Fitting a helical minibinder to a DUF4325 protein

A surface that mixes hydrophobic side chains with hydroxyls, charges and exposed backbone poses a double problem. A binder has to cover the nonpolar groups while replacing the hydrogen bonds that the polar ones made with water. The site on this DUF4325 domain-containing protein from Cyclobacteriaceae was such a surface, built from loops and helices.

Target sequence: MVKIREILSKNIAILHSDGLKVYNAIMEELAQDKRFSVSFEGITTSTTAFLNASIGKVLMNSPEAVDKMEIKNAEDSVLDKIEWVKENALNTGIRVAREDAMREYLENA

Starting binder, 63 residues: SNESEEELELRMALAALREDVERSGDTEEAIKLIEAFRELFKDNPELQKEVDVIYKKVEEARQ

A model of the two together, with the target as the first chain:
Amino acid sequence: MVKIREILSKNIAILHSDGLKVYNAIMEELAQDKRFSVSFEGITTSTTAFLNASIGKVLMNSPEAVDKMEIKNAEDSVLDKIEWVKENALNTGIRVAREDAMREYLENA
Amino acid sequence: SNESEEELELRMALAALREDVERSGDTEEAIKLIEAFRELFKDNPELQKEVDVIYKKVEEARQ
Repeated sequence: MVKIREILSKNIAILHSDGLKVYNAIMEELAQDKRFSVSFEGITTSTTAFLNASIGKVLMNSPEAVDKMEIKNAEDSVLDKIEWVKENALNTGIRVAREDAMREYLENA
Repeated sequence: SNESEEELELRMALAALREDVERSGDTEEAIKLIEAFRELFKDNPELQKEVDVIYKKVEEARQ
């Protein structure tokens, strides 16, 4: 379990650099190839800058994490931002994957 | 130096505050974000002034 409050030692998750700390922790969990959770317990305030640098960056680099990472204990306002960040990150990854598949198809034709 | 990188990070955070406030239809959430940013920027008077501008806009919308 990734506990954001323990990683940051504060109740707010705002800064891009804070997001990179959480990103590194998530990537360590993801490398174990098992389901894991990310807990927002004790986090009262977050921004898209933090969420893009953490959850967004994970999903852009490793879209398979969407099925392995469970978000826990987030307030509704934070959950709304997380969902927006997830959709944007996954749409970018989907576009890249489609371009790669088309390239392979054309090269083998 | 780290000072210019810290300033850039704080300005990126301010831009995210503006974006998050504009997206929010919930003035209570917006005020909560603003209060967190006032503490974050406590040592930077110029950024505090920019946060205060955002606060005034949100406060006017509450009325």

Nothing was measured at the bench, and every structure and outcome here is a computed prediction.

At the start, the binder's first helix ran from target Leu15, His16 and Ser17 past Thr48 and Ala49 to Trp84. Its second helix met the target loops carrying Ile14 and Thr45 and reached Glu75 and Ser77. Each variant was made from the best design so far.

The first variant combined L8A and E9D in helix 1. Binder Leu8 had no lasting target contact, while Glu9 lay against target Leu15 and Ser17, hydrogen bonding to the serine's side chain and backbone. Carrying both, the binder was predicted to attach more firmly, and they were kept. Asp9 preserved those contacts and added a hydrogen bond to the target's His16 backbone. The shorter acid may have fitted better, although L8A could have contributed.

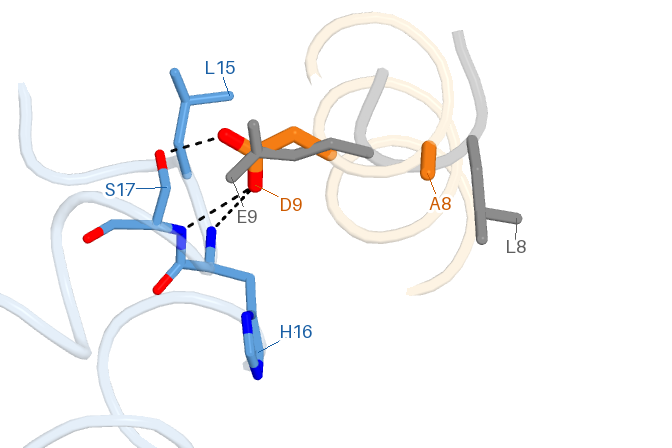
E9D and L8A with target Leu15, His16 and Ser17, with old side chains gray, new ones orange and target residues blue. In every panel, a dashed line is a polar contact in that particular model; the text counts only contacts that most of the models share.

K32E and L40I changed helix 2. Binder Lys32 had bonded to the backbone of target Thr44 and formed a salt bridge with Glu75, and binder Leu40 had touched target Ile14. The pair loosened the modelled grip and was dropped. Ile40 reached target Ile12 as well as Ile14, but Glu32 held nothing. Reversing a charge beside a target acid was the likelier cost.

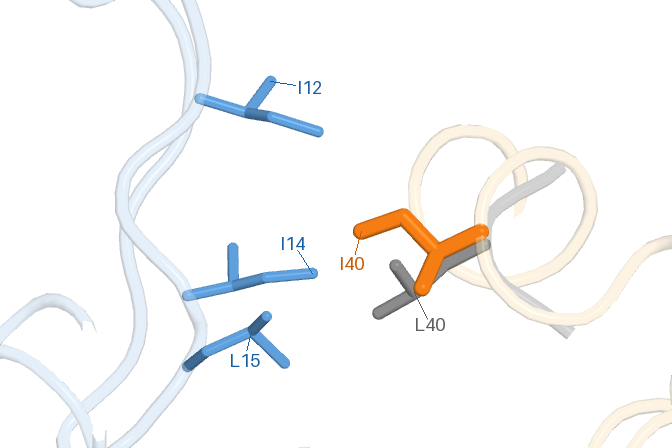
L40I with target Ile12, Ile14 and Leu15.

A16I and R23F replaced helix 1 residues that rested on target Ala49 and Trp84, respectively. The computed interface was far worse than that of the best design so far, and neither was retained. Both new side chains kept the same partners, yet binder Asp9 lost its packing against target Leu15 and Ser17. Added bulk may have shifted the helix.

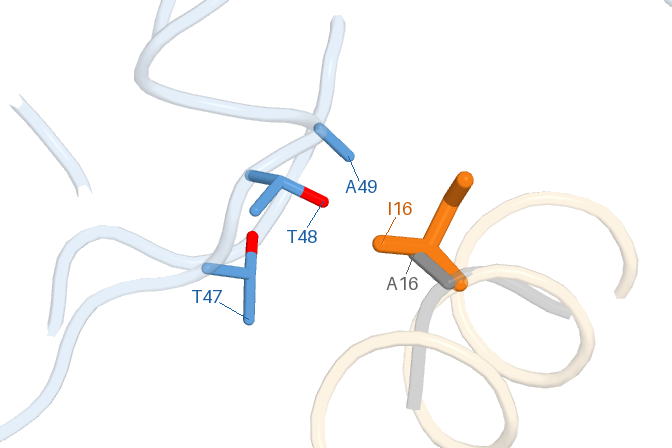
A16I with target Thr47, Thr48 and Ala49, the old binder superimposed on the new pose.

D9N and K32E altered the binder aspartate bonded to target His16 and Ser17 and the lysine paired with target Glu75. According to the prediction, this made the binder far worse at holding the target, and the variant was discarded. It could not be placed reliably, so its contacts were unknown. Neutralizing one charge and reversing another may have weakened two anchors at once.

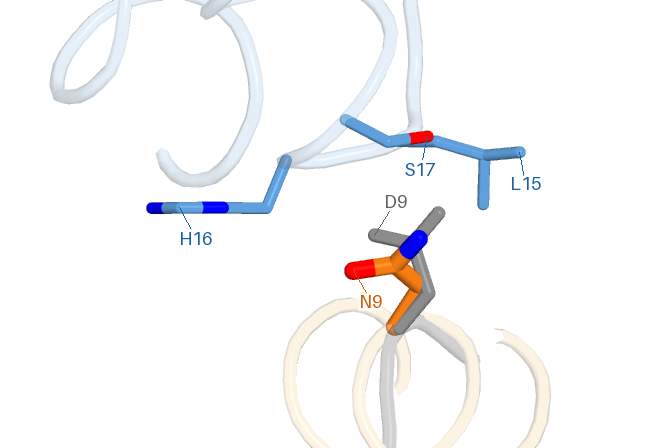
D9N with target Leu15, His16 and Ser17, the variant superimposed on the earlier pose.

D20M replaced a helix 1 aspartate that hydrogen bonded to the side chain and backbone of target Thr48 and paired with Lys81. This binder was expected to bind about as strongly as the best design so far, so Asp20 stayed. Met20 lay against target Thr47, Thr48 and Lys81, suggesting that nonpolar packing could make up for the lost polar bonds.

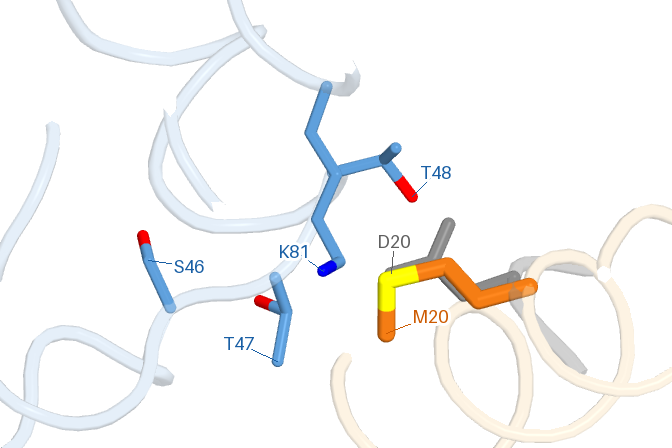
D20M with target Ser46, Thr47, Thr48 and Lys81.

A16L and K32N changed the binder alanine facing target Ala49 and the lysine holding target Thr44 and Glu75. They were predicted to reduce affinity and were set aside. Leu16 added contact with target Thr48, and binder Asp20 with target Thr47, but Asn32 found no stable partner. The extra packing apparently did not repay the lost bonds, or the leucine was itself too large.

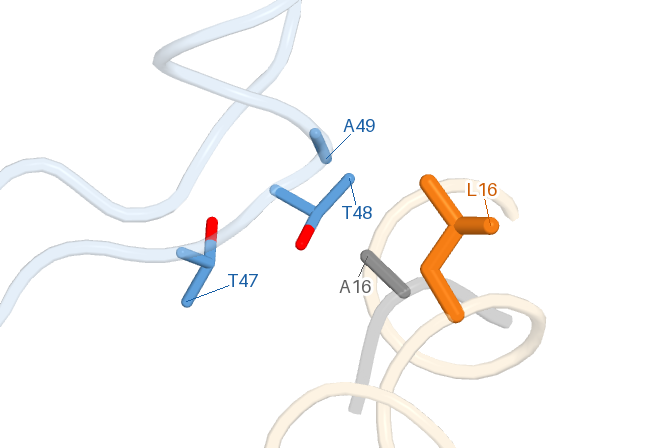
A16L with target Thr47, Thr48 and Ala49.

F37V shrank a helix 2 residue that touched target Ile14 and Thr47. With valine there, the binder was predicted to attach more firmly, and this became the best design so far. Val37 touched only target Ile14, so the contacts did not explain the gain. Perhaps the aromatic ring had crowded the loops.

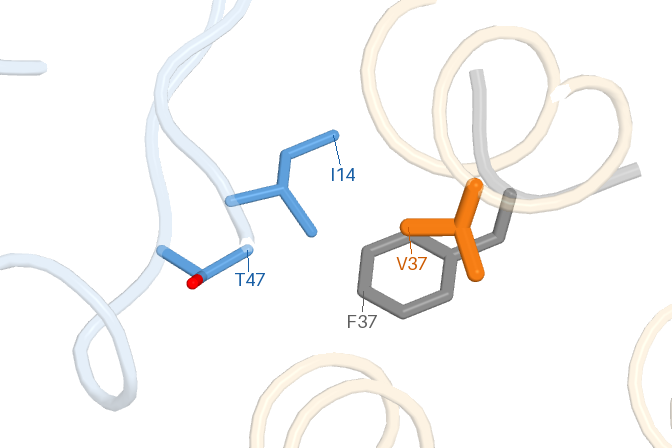
F37V with target Ile14 and Thr47.

L33F enlarged a helix 2 leucine that only grazed target Thr45, Ser46, Thr47 and Lys81. The substitution greatly loosened the predicted grip and was rejected. Phe33 pressed against target Ile14, Thr45 and Thr47, binder Ala36 traded target Thr45 for Ile12, and binder Glu29 paired with target Lys81. The ring may have made its contacts by pushing the helix out of place.

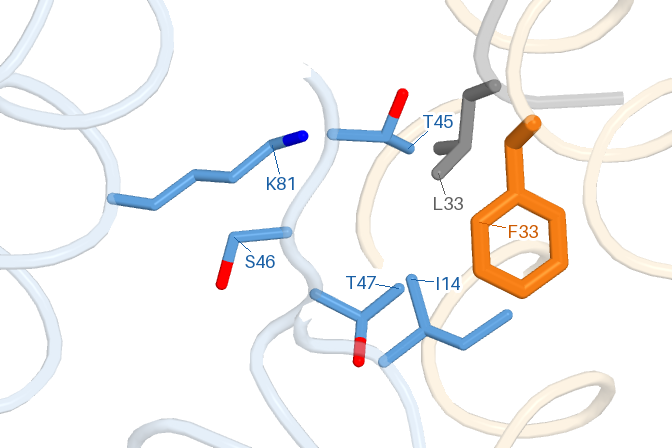
L33F with target Ile14, Thr45, Ser46, Thr47 and Lys81.

D9E and L33M changed the binder acid bonded to target His16 and Ser17, and the same lightly touching leucine. The modelled interface was much poorer, and both were dropped. Glu9 lacked the bond to the target's His16 backbone and Met33 merely brushed the surface, although binder Glu29 gained a salt bridge to target Lys81. Either substitution could have been costly.

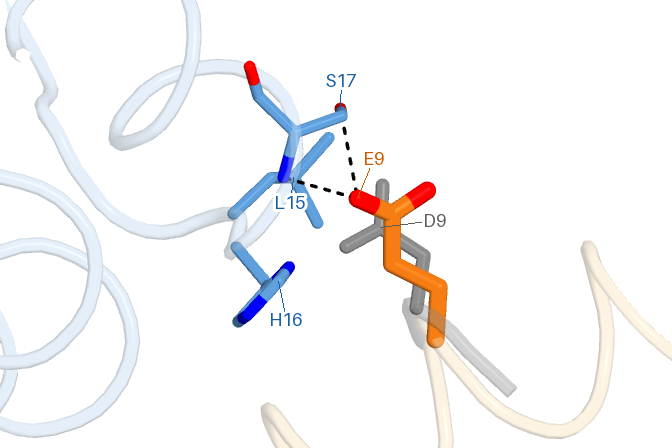
D9E with target Leu15, His16 and Ser17.

M12E and A13K put charges into helix 1, where Met12 had leaned on target His16 and Ala13 had skimmed target Ile14, Leu15 and Ala49. In the prediction this binder held the target far less well, and it was not kept. No dependable binding arrangement emerged. Burying charges, or forcing lysine into an alanine's space, were plausible causes.

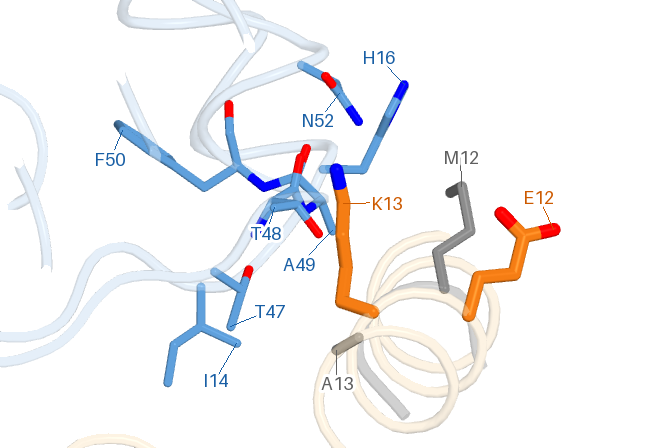
A13K and M12E with target residues including Ile14, His16 and Ala49, the variant superimposed on the earlier pose.

A36E and L40H changed helix 2, where Ala36 met target Thr45 and Leu40 now covered target Ile12, Ile14 and Leu15. This variant was computed to bind much more weakly and was discarded. Glu36 still met the threonine, but His40 lost target Leu15. Polar groups probably made a poor cover for this hydrophobic patch.

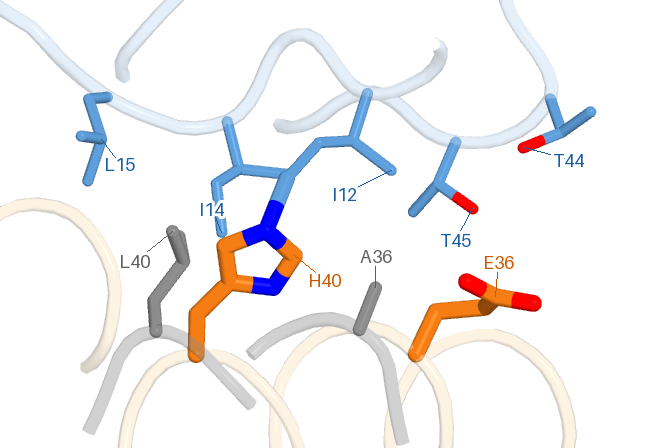
L40H and A36E with target Ile12, Ile14, Leu15, Thr44 and Thr45.

R11Q and L40I replaced a helix 1 arginine with no persistent target contact and the leucine on that patch. Together they were predicted to enhance affinity, and both were carried forward. Gln11 made no lasting contact and Ile40 kept the leucine's partners, leaving the gain unexplained. The result did point to K32E as the liability in the earlier pairing with L40I.

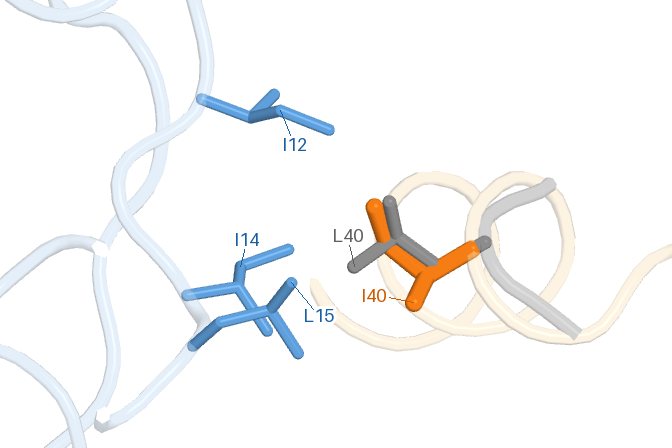
L40I beside target Ile12, Ile14 and Leu15.

E19G removed a helix 1 side chain that just reached target Thr48. Carrying it, the binder was expected to attach more firmly, and it became the best design so far. Gly19 had no stable target contact. Glycine usually destabilizes a helix, so the reason was uncertain, but removing an acid next to binder Asp20 may have helped.

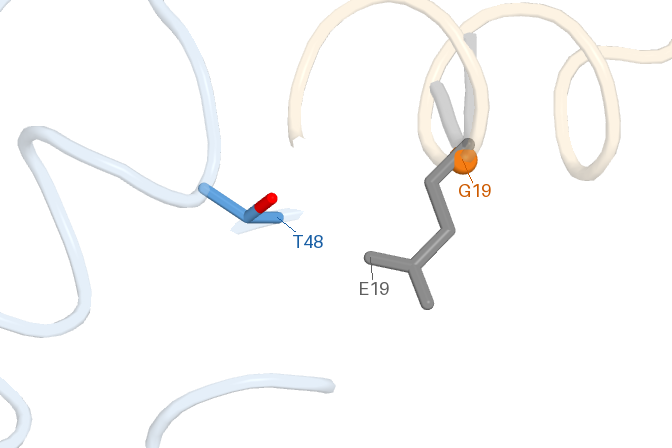
E19G with target Thr48.

V37L lengthened the binder valine resting on target Ile14. It weakened the modelled grip, so valine stayed. Leu37 only brushed target Ile14 and Leu15, and binder Ala36 lost target Thr45. As valine had also outperformed phenylalanine, this position seemed to prefer a compact side chain.

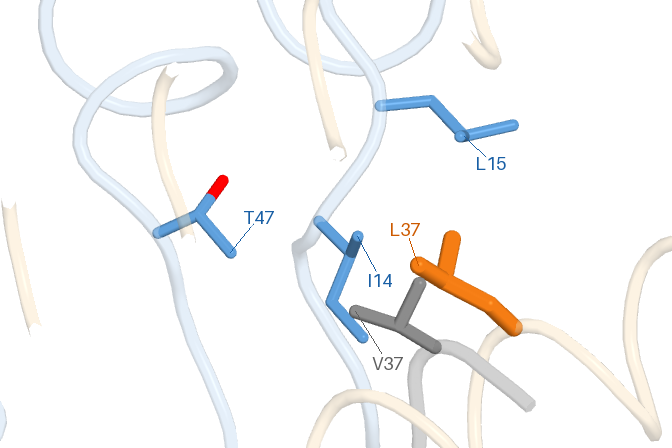
V37L with target Ile14, Leu15 and Thr47.

D9E, this time alone, extended the binder acid bonded to target His16 and Ser17. The predicted interface was worse, and Asp9 remained. Glu9 kept the contacts with target Leu15 and Ser17 but again missed the His16 backbone. This isolated comparison suggested that one extra methylene misplaced the carboxylate.

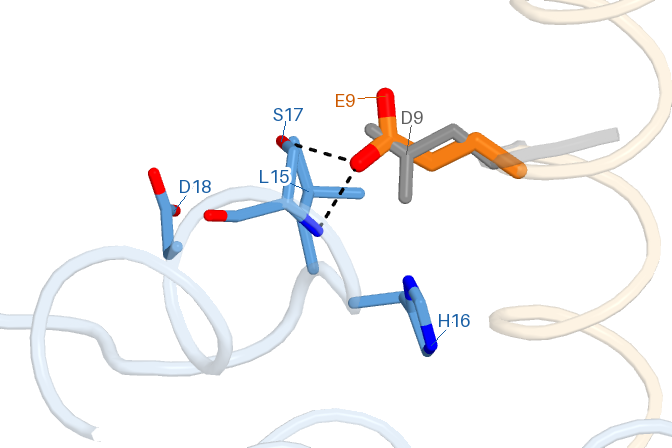
D9E with target Leu15, His16, Ser17 and Asp18.

R23M and A36H replaced the binder residues lying on target Trp84 and Thr45, respectively. According to the prediction, they made the binder worse at holding the target, and neither was adopted. Met23 added target Lys81, while His36 hydrogen bonded to target Thr45 and reached Ile12. Binder Ile40 lost that same isoleucine, so the histidine may have displaced useful packing.

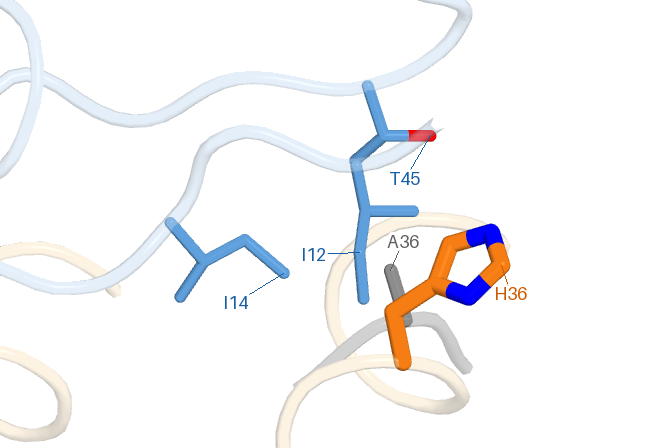
A36H with target Ile12, Ile14 and Thr45.

L17I and A30G changed one residue in each helix, neither in regular contact with the target. This binder was predicted to bind more weakly and was set aside. Ile17 grazed target Thr47 and Gly30 stayed clear. Binder Glu29 exchanged target Ser77 for Lys81, binder Ala36 lost target Thr45, and binder Phe41 gained target Leu15. Altered internal packing or helix flexibility may have spread to the interface.

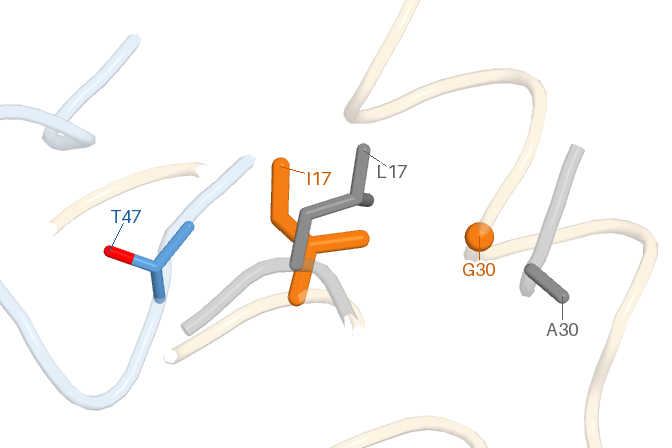
L17I and A30G with target Thr47.

The best design overall carried L8A, E9D, R11Q, E19G, F37V and L40I. It was predicted to bind far better than the starting binder, with a confidently modelled interface.

Final sequence: SNESEEEADLQMALAALRGDVERSGDTEEAIKLIEAVREIFKDNPELQKEVDVIYKKVEEARQ

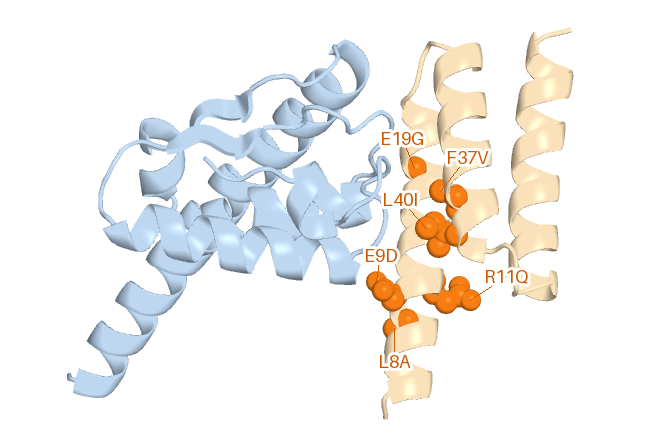
The final complex, with the target pale blue, the binder pale orange and side chains that differ from the start as orange spheres.

On binder helix 1, the predictions favored a short acid, Asp9, against the backbone of target His16 and Ser17. Binder Met12 covered target His16, small alanines remained at 13 and 16, and binder Arg23 lay on target Trp84. Position 20 accepted aspartate or methionine against target Thr48 and Lys81, and position 19 did better with glycine than glutamate.

On helix 2, they favored compact Val37 and aliphatic Ile40 over the target's Ile12, Ile14 and Leu15 patch, with binder Leu33 and Ala36 against target Thr45. Binder Lys32 supplied a positive charge for target Glu75, and binder Glu29 a hydrogen bond for target Ser77. They argued against larger side chains at binder positions 9, 33 and 37. Less certainly, because the substitutions came in pairs, they also disfavored losing Lys32, adding bulk at 16 or 36, placing charges at 12 and 13, and covering the hydrophobic patch with polar groups.